Fitting a helical minibinder to a Pseudomonas DUF3203 protein

A surface of strands and loops poses a mixed chemical problem. Its nonpolar side chains favor burial, while its charges and exposed backbone need new partners once water is pushed aside. Here that surface belonged to a DUF3203 domain-containing protein from Pseudomonas, and the partner was a helical minibinder of 69 residues.

Target sequence: MSFVIDRNRGICVFSRSEGELQVQLPKIIVMNNNPSGLSEARVGHVIIKITEQEADTLAGAGAVDQRILRHATSPDSPI

Starting binder: SEKAAIRVFFRFMNAGINAKSPEELERIFEEYLRQLEAVAGKVSREMYLMVRRDIEEDYFSLLSDLENQ

Computed backbone of the complex, before any changes:
């Protein structure tokens, strides 16, 4: 999975098999995928599997981080 | 089949984020709704409704951004 963040415009460009998707960062929702420990970036109905590092990058850039809103049972990164 | 509707959503998002006026955004919205209708027979009704809702929600969000400039 690859994406590019344009912080000046506040957007992220995802590269997918369906094409490129440009999304304003606040519209990206980062969530846990609990069974695997992987995370997801959600854009409306579109679900993009991402690593924890990618989730941290998106959240730090302005995506909505719903991993933290899960009732304080936040998984700590091992590192 | 479902990829056809997802491509319409992606193209709408790419075009809409670059719109410079509410009038341009409205033209883009109407164009991509027409494109969605053109592929509606190739996808499930549930997929069609999800994509349409996503286009509508993003249209209003983008419109609000333009009006707050």
């Amino acid at each position: 999975m690859s994406f590019v963040i344009d912080r000046n415009r506040g957007i992220c460009v995802f590269s997918r098999s369906e094409g490129e998707l440009q999304v304003q960062l606040p519209k990206i929702i980062v969530m846990n995928n609990n069974p695997s420990g992987l995370s997801e970036a959600r854009v409306g109905h579109v679900i993009i599997k991402i690593t924890e590092q990618e989730a941290d990058t998106l959240a730090g850039a302005g995506a909505v981080d719903q991993r933290i809103l899960r009732h304080a049972t936040s998984p700590d990164s091992p590192i | 089949s479902e990829k056809a509707a997802i491509r319409v959503f992606f193209r709408f998002m790419n075009a809409g984020i670059n719109a410079k006026s509410p009038e341009e955004l409205e033209r883009i919205f109407e164009e991509y709704l027409r494109q969605l209708e053109a592929v509606a027979g190739k996808v499930s009704r549930e997929m069609y409704l999800m994509v349409r809702r996503d286009i509508e929600e993003d249209y209003f969000s983008l419109l609000s951004d333009l009006e707050n400039q």

All structures and outcomes here were computed predictions, untested by experiment. Each trial made one or more replacements in the incumbent, the best binder so far. The first incumbent was the starting design, which had no reliable placement on the target.

The first trial combined F10->N and I17->L in helix 1 with D54->K in helix 3, and it ranked lower than the start. Neither design could be placed with confidence, so there were no contacts to explain the difference.

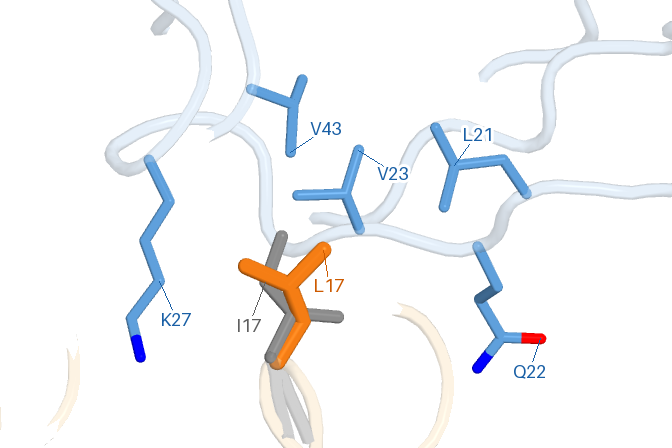
I17->L near target L21, Q22 and V23, with the old binder laid onto the new pose, the old side chain gray, the new one orange and target residues blue. Dashes in these pictures mark polar contacts in a single prediction; the discussion ignores those that don't recur across predictions.

F10->Y with I17->Y also came out behind in the prediction. Both positions now carried large aromatic rings tipped with hydroxyls, but where the binder sat remained unresolved.

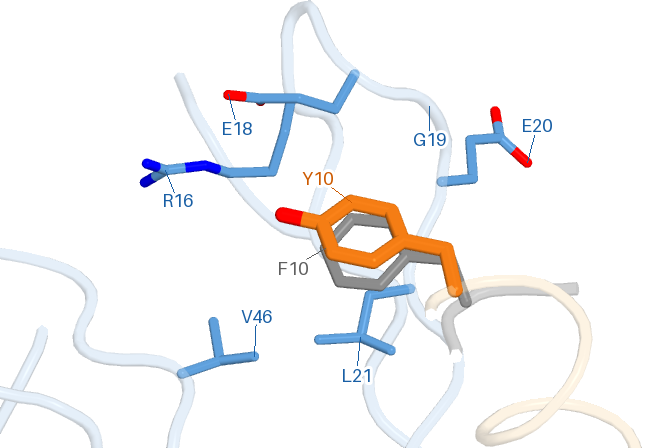
F10->Y beside target E18, G19, E20 and L21.

Next came F10->I and L62->F, which ranked higher and became the incumbent. The binder now had a defined position, with I10 in helix 1 against target E18 and L21, and F62 in helix 3 grazing target Q24 and K27. A compact, branched side chain may have fitted beside L21 better than a ring, although the trial did not separate the two replacements.

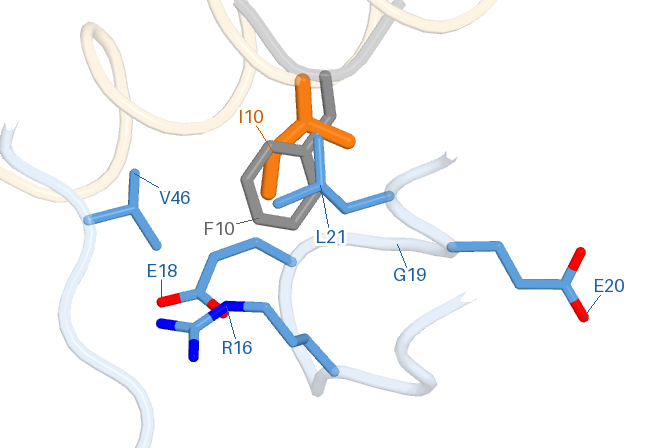
F10->I with target E18, G19, L21 and V46.

The combination of N14->H, I17->K and D58->Q fell far behind. In the incumbent, N14 hydrogen-bonded to the backbone of target E20 and Q22, I17 lay against target I11, Q22, V23 and Q24, and D58 formed a salt bridge with target K27. The variant had no dependable placement, perhaps because it disturbed all three kinds of interaction at once.

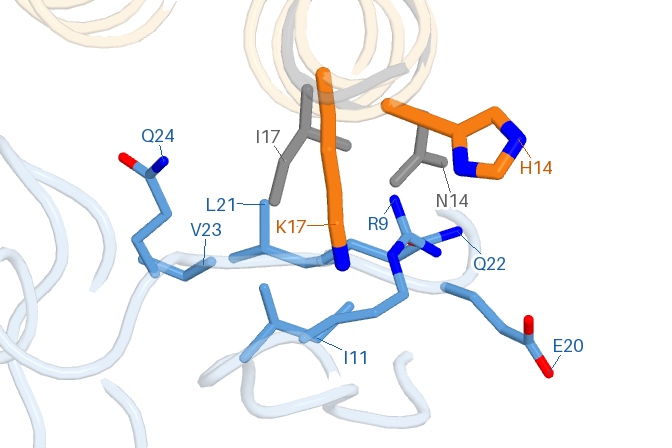
I17->K and N14->H laid onto the earlier pose, near target I11, E20, Q22 and Q24.

Pairing I17->V with D54->A ranked lower and left the docking uncertain. Valine shortened the side chain facing target I11. Alanine removed a carboxylate that had sat by target G44 and hydrogen-bonded to both the backbone and side chain of target H45. Either loss could have been responsible.

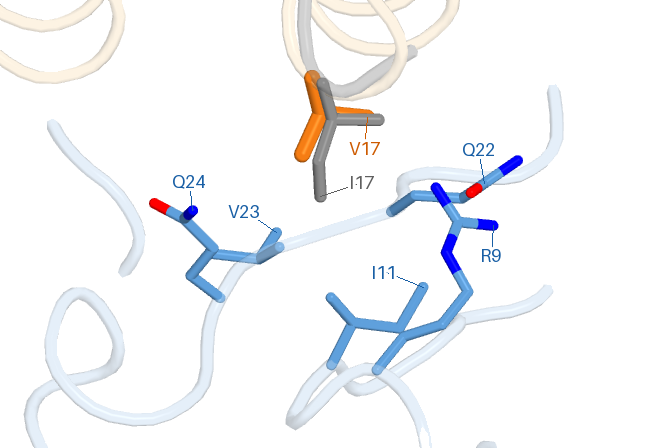
I17->V laid onto the earlier pose, facing target I11, Q22, V23 and Q24.

A single replacement in helix 1, I6->T, came out far ahead and was carried forward. Threonine kept isoleucine's contact with target E18 and added a hydrogen bond to target H45. Binder K3 also came to rest against E18, and binder F9 against H45. Threonine is branched like isoleucine but carries a hydroxyl, which probably suited this polar spot and helped seat the helix.

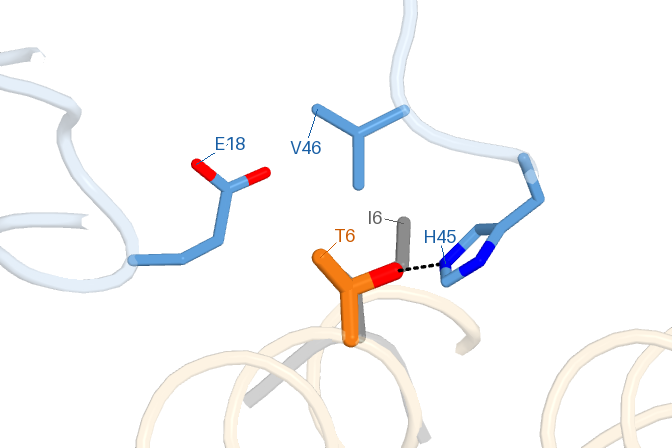
I6->T alongside target E18, H45 and V46.

With M50->Q in helix 3, the ranking hardly moved, and methionine stayed. Both side chains leaned on target H45, suggesting that a flexible chain of similar length could serve here whether polar or not.

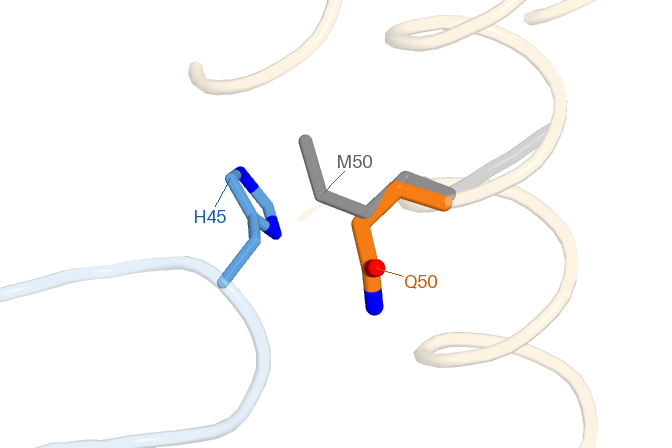
M50->Q next to target H45.

F9->Y, D54->Q and D58->S together ranked far lower. Tyrosine still met target H45 and V46 but lost V43. Glutamine kept a hydrogen bond to the H45 side chain but lost the one to its backbone, and serine gave up the salt bridge to target K27. Binder V51 also slipped off H45. The cost may have been shared among these losses.

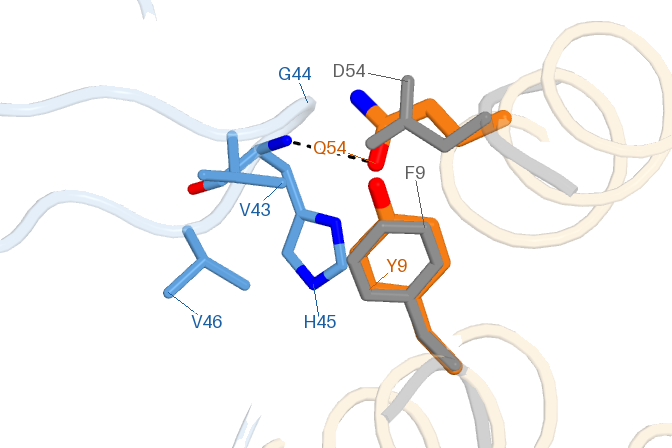
F9->Y and D54->Q around target V43, G44, H45 and V46.

The trial of R7->L, F9->D and I17->V also finished far behind, without a trustworthy placement. In the incumbent, R7 lay along target E18, F9 covered target V43, H45 and V46, and I17 reached target I11. Putting a charge beside two valines was plausibly costly, but its effect was not isolated.

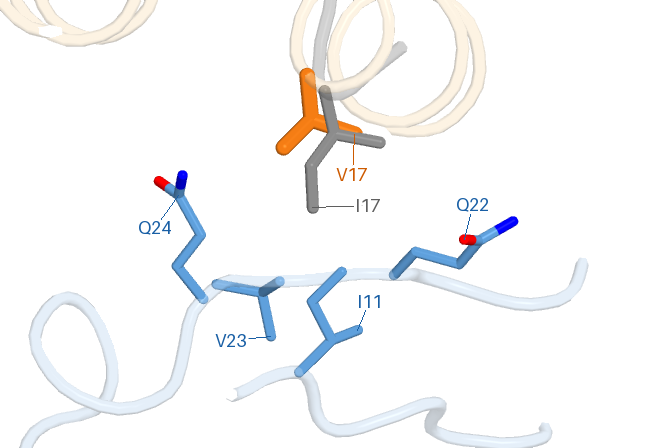
I17->V overlaid on the earlier pose, with target I11, Q22, V23 and Q24.

On its own, V51->H in helix 3 ranked far lower. Valine had rested against target H45, whereas histidine found no lasting contact. Binder T6 also lost its hydrogen bond to H45, and binder F9 its packing there. The larger, more polar ring apparently upset the cluster around that target residue.

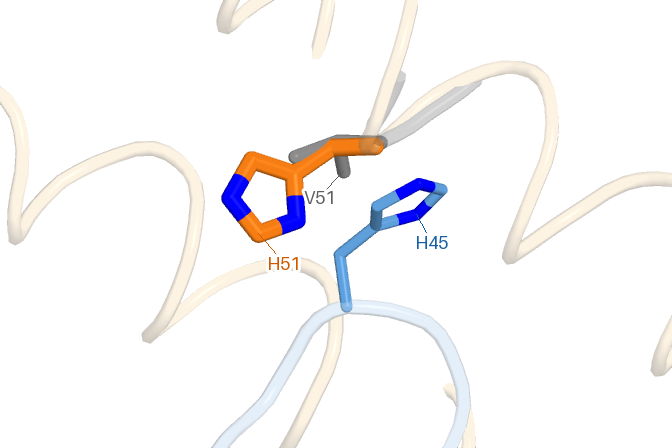
V51->H beside target H45.

E23->A came out about level with the incumbent and was not kept. This helix 2 position made no sustained contact with the target as either residue.

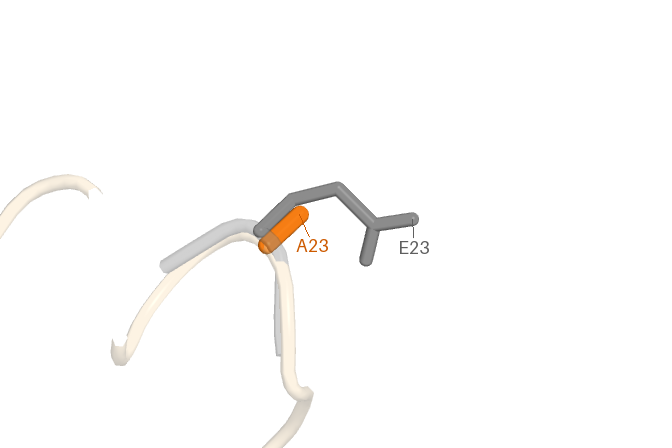
E23->A, with no target residue close enough to draw.

Tried alone, I17->L ranked higher and entered the incumbent. Leucine kept target I11, Q22 and Q24 while letting go of V23, and binder I10 gained contact with target G19. Moving the side chain's branch outward may have let helix 1 settle more comfortably. The same replacement had been part of the losing first trial, but with different companions and in a different background.

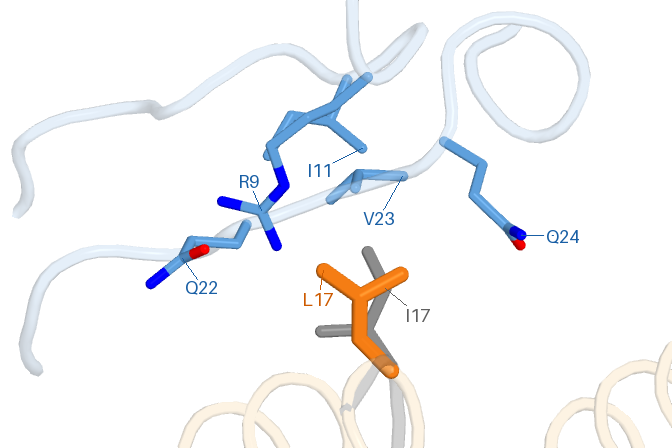
I17->L among target I11, Q22, V23 and Q24.

F9->N, M13->I and D65->P put the design far behind, and its position became uncertain. The replacements removed the ring over target V43, H45 and V46, reshaped the side chain touching target L21, and put proline where aspartate had brushed target Q24. Lost nonpolar packing or a distorted end of helix 3 could each have contributed.

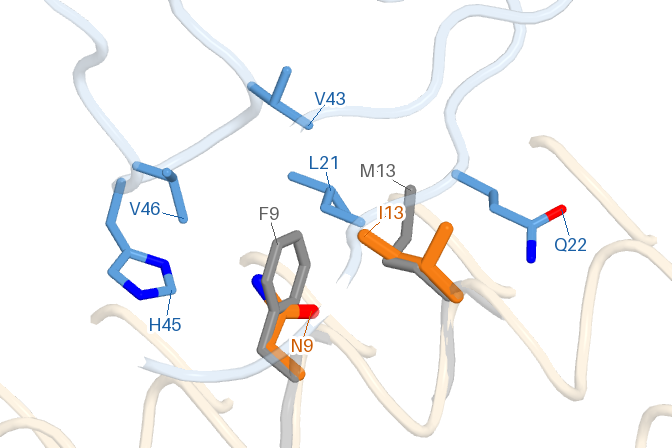
M13->I and F9->N laid onto the earlier pose, near target L21, V43, H45 and V46.

The pair F9->M and L17->Q likewise ranked far lower, with no clear docking. Methionine offered no flat ring to the patch around target H45, and glutamine brought a polar amide to the position facing target I11. Which mattered more was unresolved.

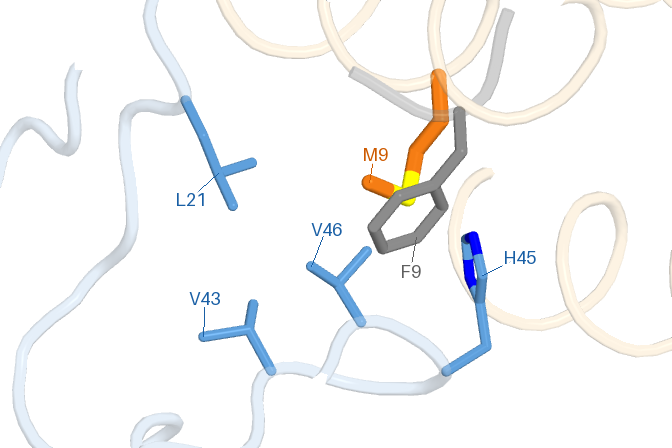
F9->M with target L21, V43, H45 and V46.

R7->K, F9->L and I10->L came out far behind as well. The original residues had spanned target E18, G19 and L21 and the patch around H45. The replacements preserved charge and nonpolar character, yet the binder could no longer be placed reliably, suggesting that shape mattered somewhere along this face.

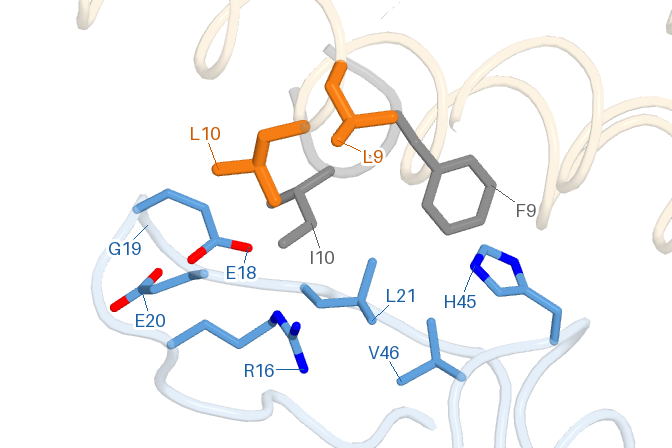
I10->L and F9->L near target E18, G19, L21, H45 and V46.

The set E2->P, R11->K and D58->M ranked higher, and all three were kept. Binder positions 2 and 11 had no persistent target contact before or after. Methionine 58 traded the salt bridge with target K27 for packing against target V43, while K27 paired with binder D65 and lay against binder F62. Binder M47 loosened from target H45. Adding a nonpolar contact while the lysine found another partner was a plausible benefit, though no replacement was tested alone.

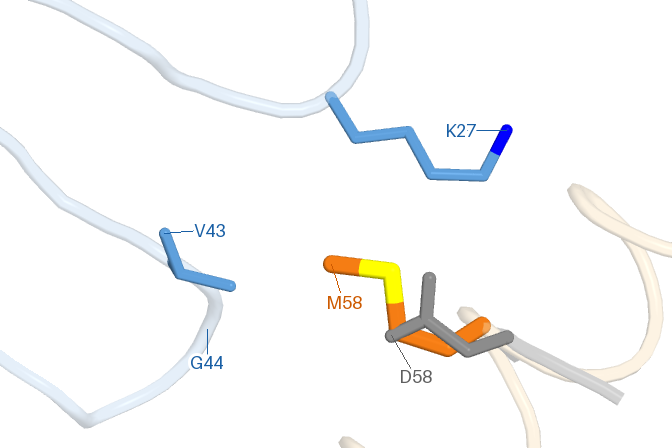
D58->M beside target K27, V43 and G44.

A4->D, Q35->E and F60->E left the ranking much as it was, so the incumbent stood. Each helix gained an acidic residue, at positions that did not steadily engage the target in either design.

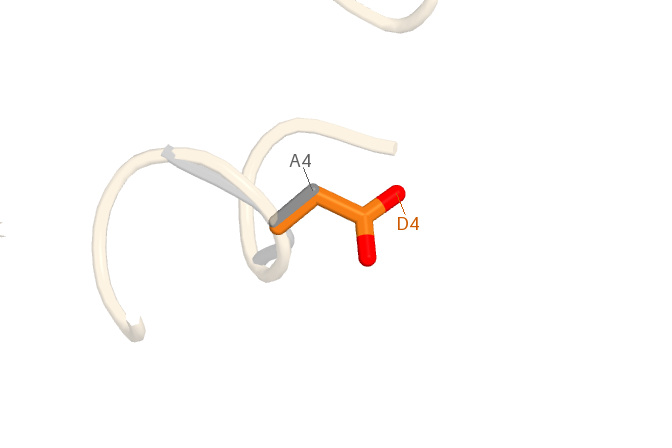
A4->D, with no target residue near enough to show.

M47->L in helix 3 made little difference and was set aside. Methionine and leucine both only skimmed target H45, consistent with a position at the rim of the interface.

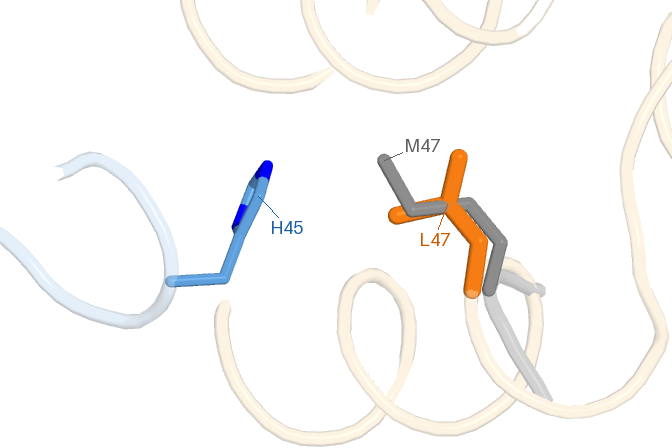
M47->L near target H45.

N14->Q in helix 1 ranked about the same, and asparagine stayed. The longer amide lost the hydrogen bonds to the backbone of target E20 and Q22 and only brushed Q22, while binder L17 lost its packing on that residue. The contacts did not explain why this cost so little.

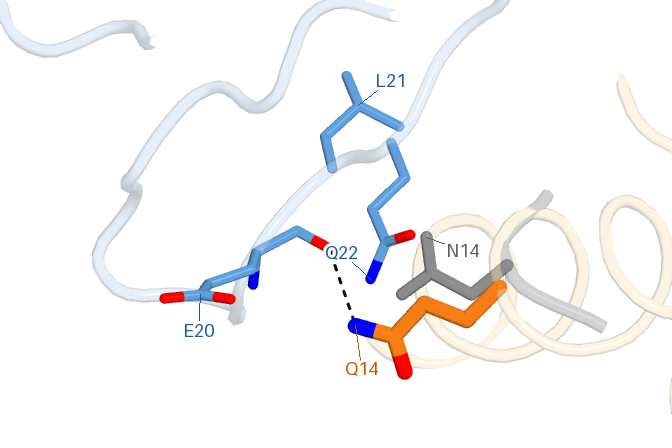
N14->Q alongside target E20, L21 and Q22.

The best design overall carried E2->P, I6->T, F10->I, R11->K, I17->L, D58->M and L62->F. It came out far ahead of the start, with a confidently predicted interface.

Final binder: SPKAATRVFIKFMNAGLNAKSPEELERIFEEYLRQLEAVAGKVSREMYLMVRRDIEEMYFSFLSDLENQ

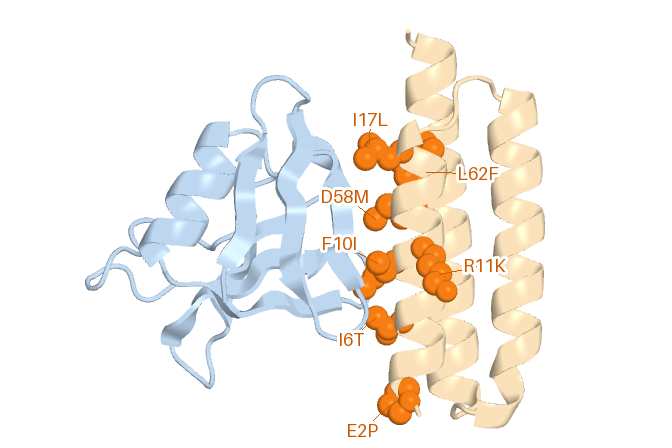
The final complex, with the target pale blue, the binder pale orange and side chains that differ from the start as orange spheres.

The predictions favored a binder that surrounded target H45 from helices 1 and 3. The clearest evidence supported a small hydrogen-bonding threonine at binder position 6 and a compact nonpolar valine at 51. Binder F9 laid an aromatic ring across target V43, H45 and V46, and binder D54 offered a short carboxylate to H45 and its backbone. Every variant altering either ranked lower, though always with other replacements present.

Along helix 1, the favored side chains were aliphatic: isoleucine at 10 and methionine at 13 against target L21, and leucine at 17 against target I11, Q22 and Q24. On helix 3, the favored arrangement put methionine at 58 on target V43, with binder S61, F62 and D65 giving target K27 a hydrogen bond, a packing surface and an opposite charge. Binder positions 14, 47 and 50 tolerated the similar residues tried alone. The predictions argued against a bulky polar ring at 51 and, less directly, against giving up phenylalanine at 9 or aspartate at 54, or making position 17 shorter, polar or charged.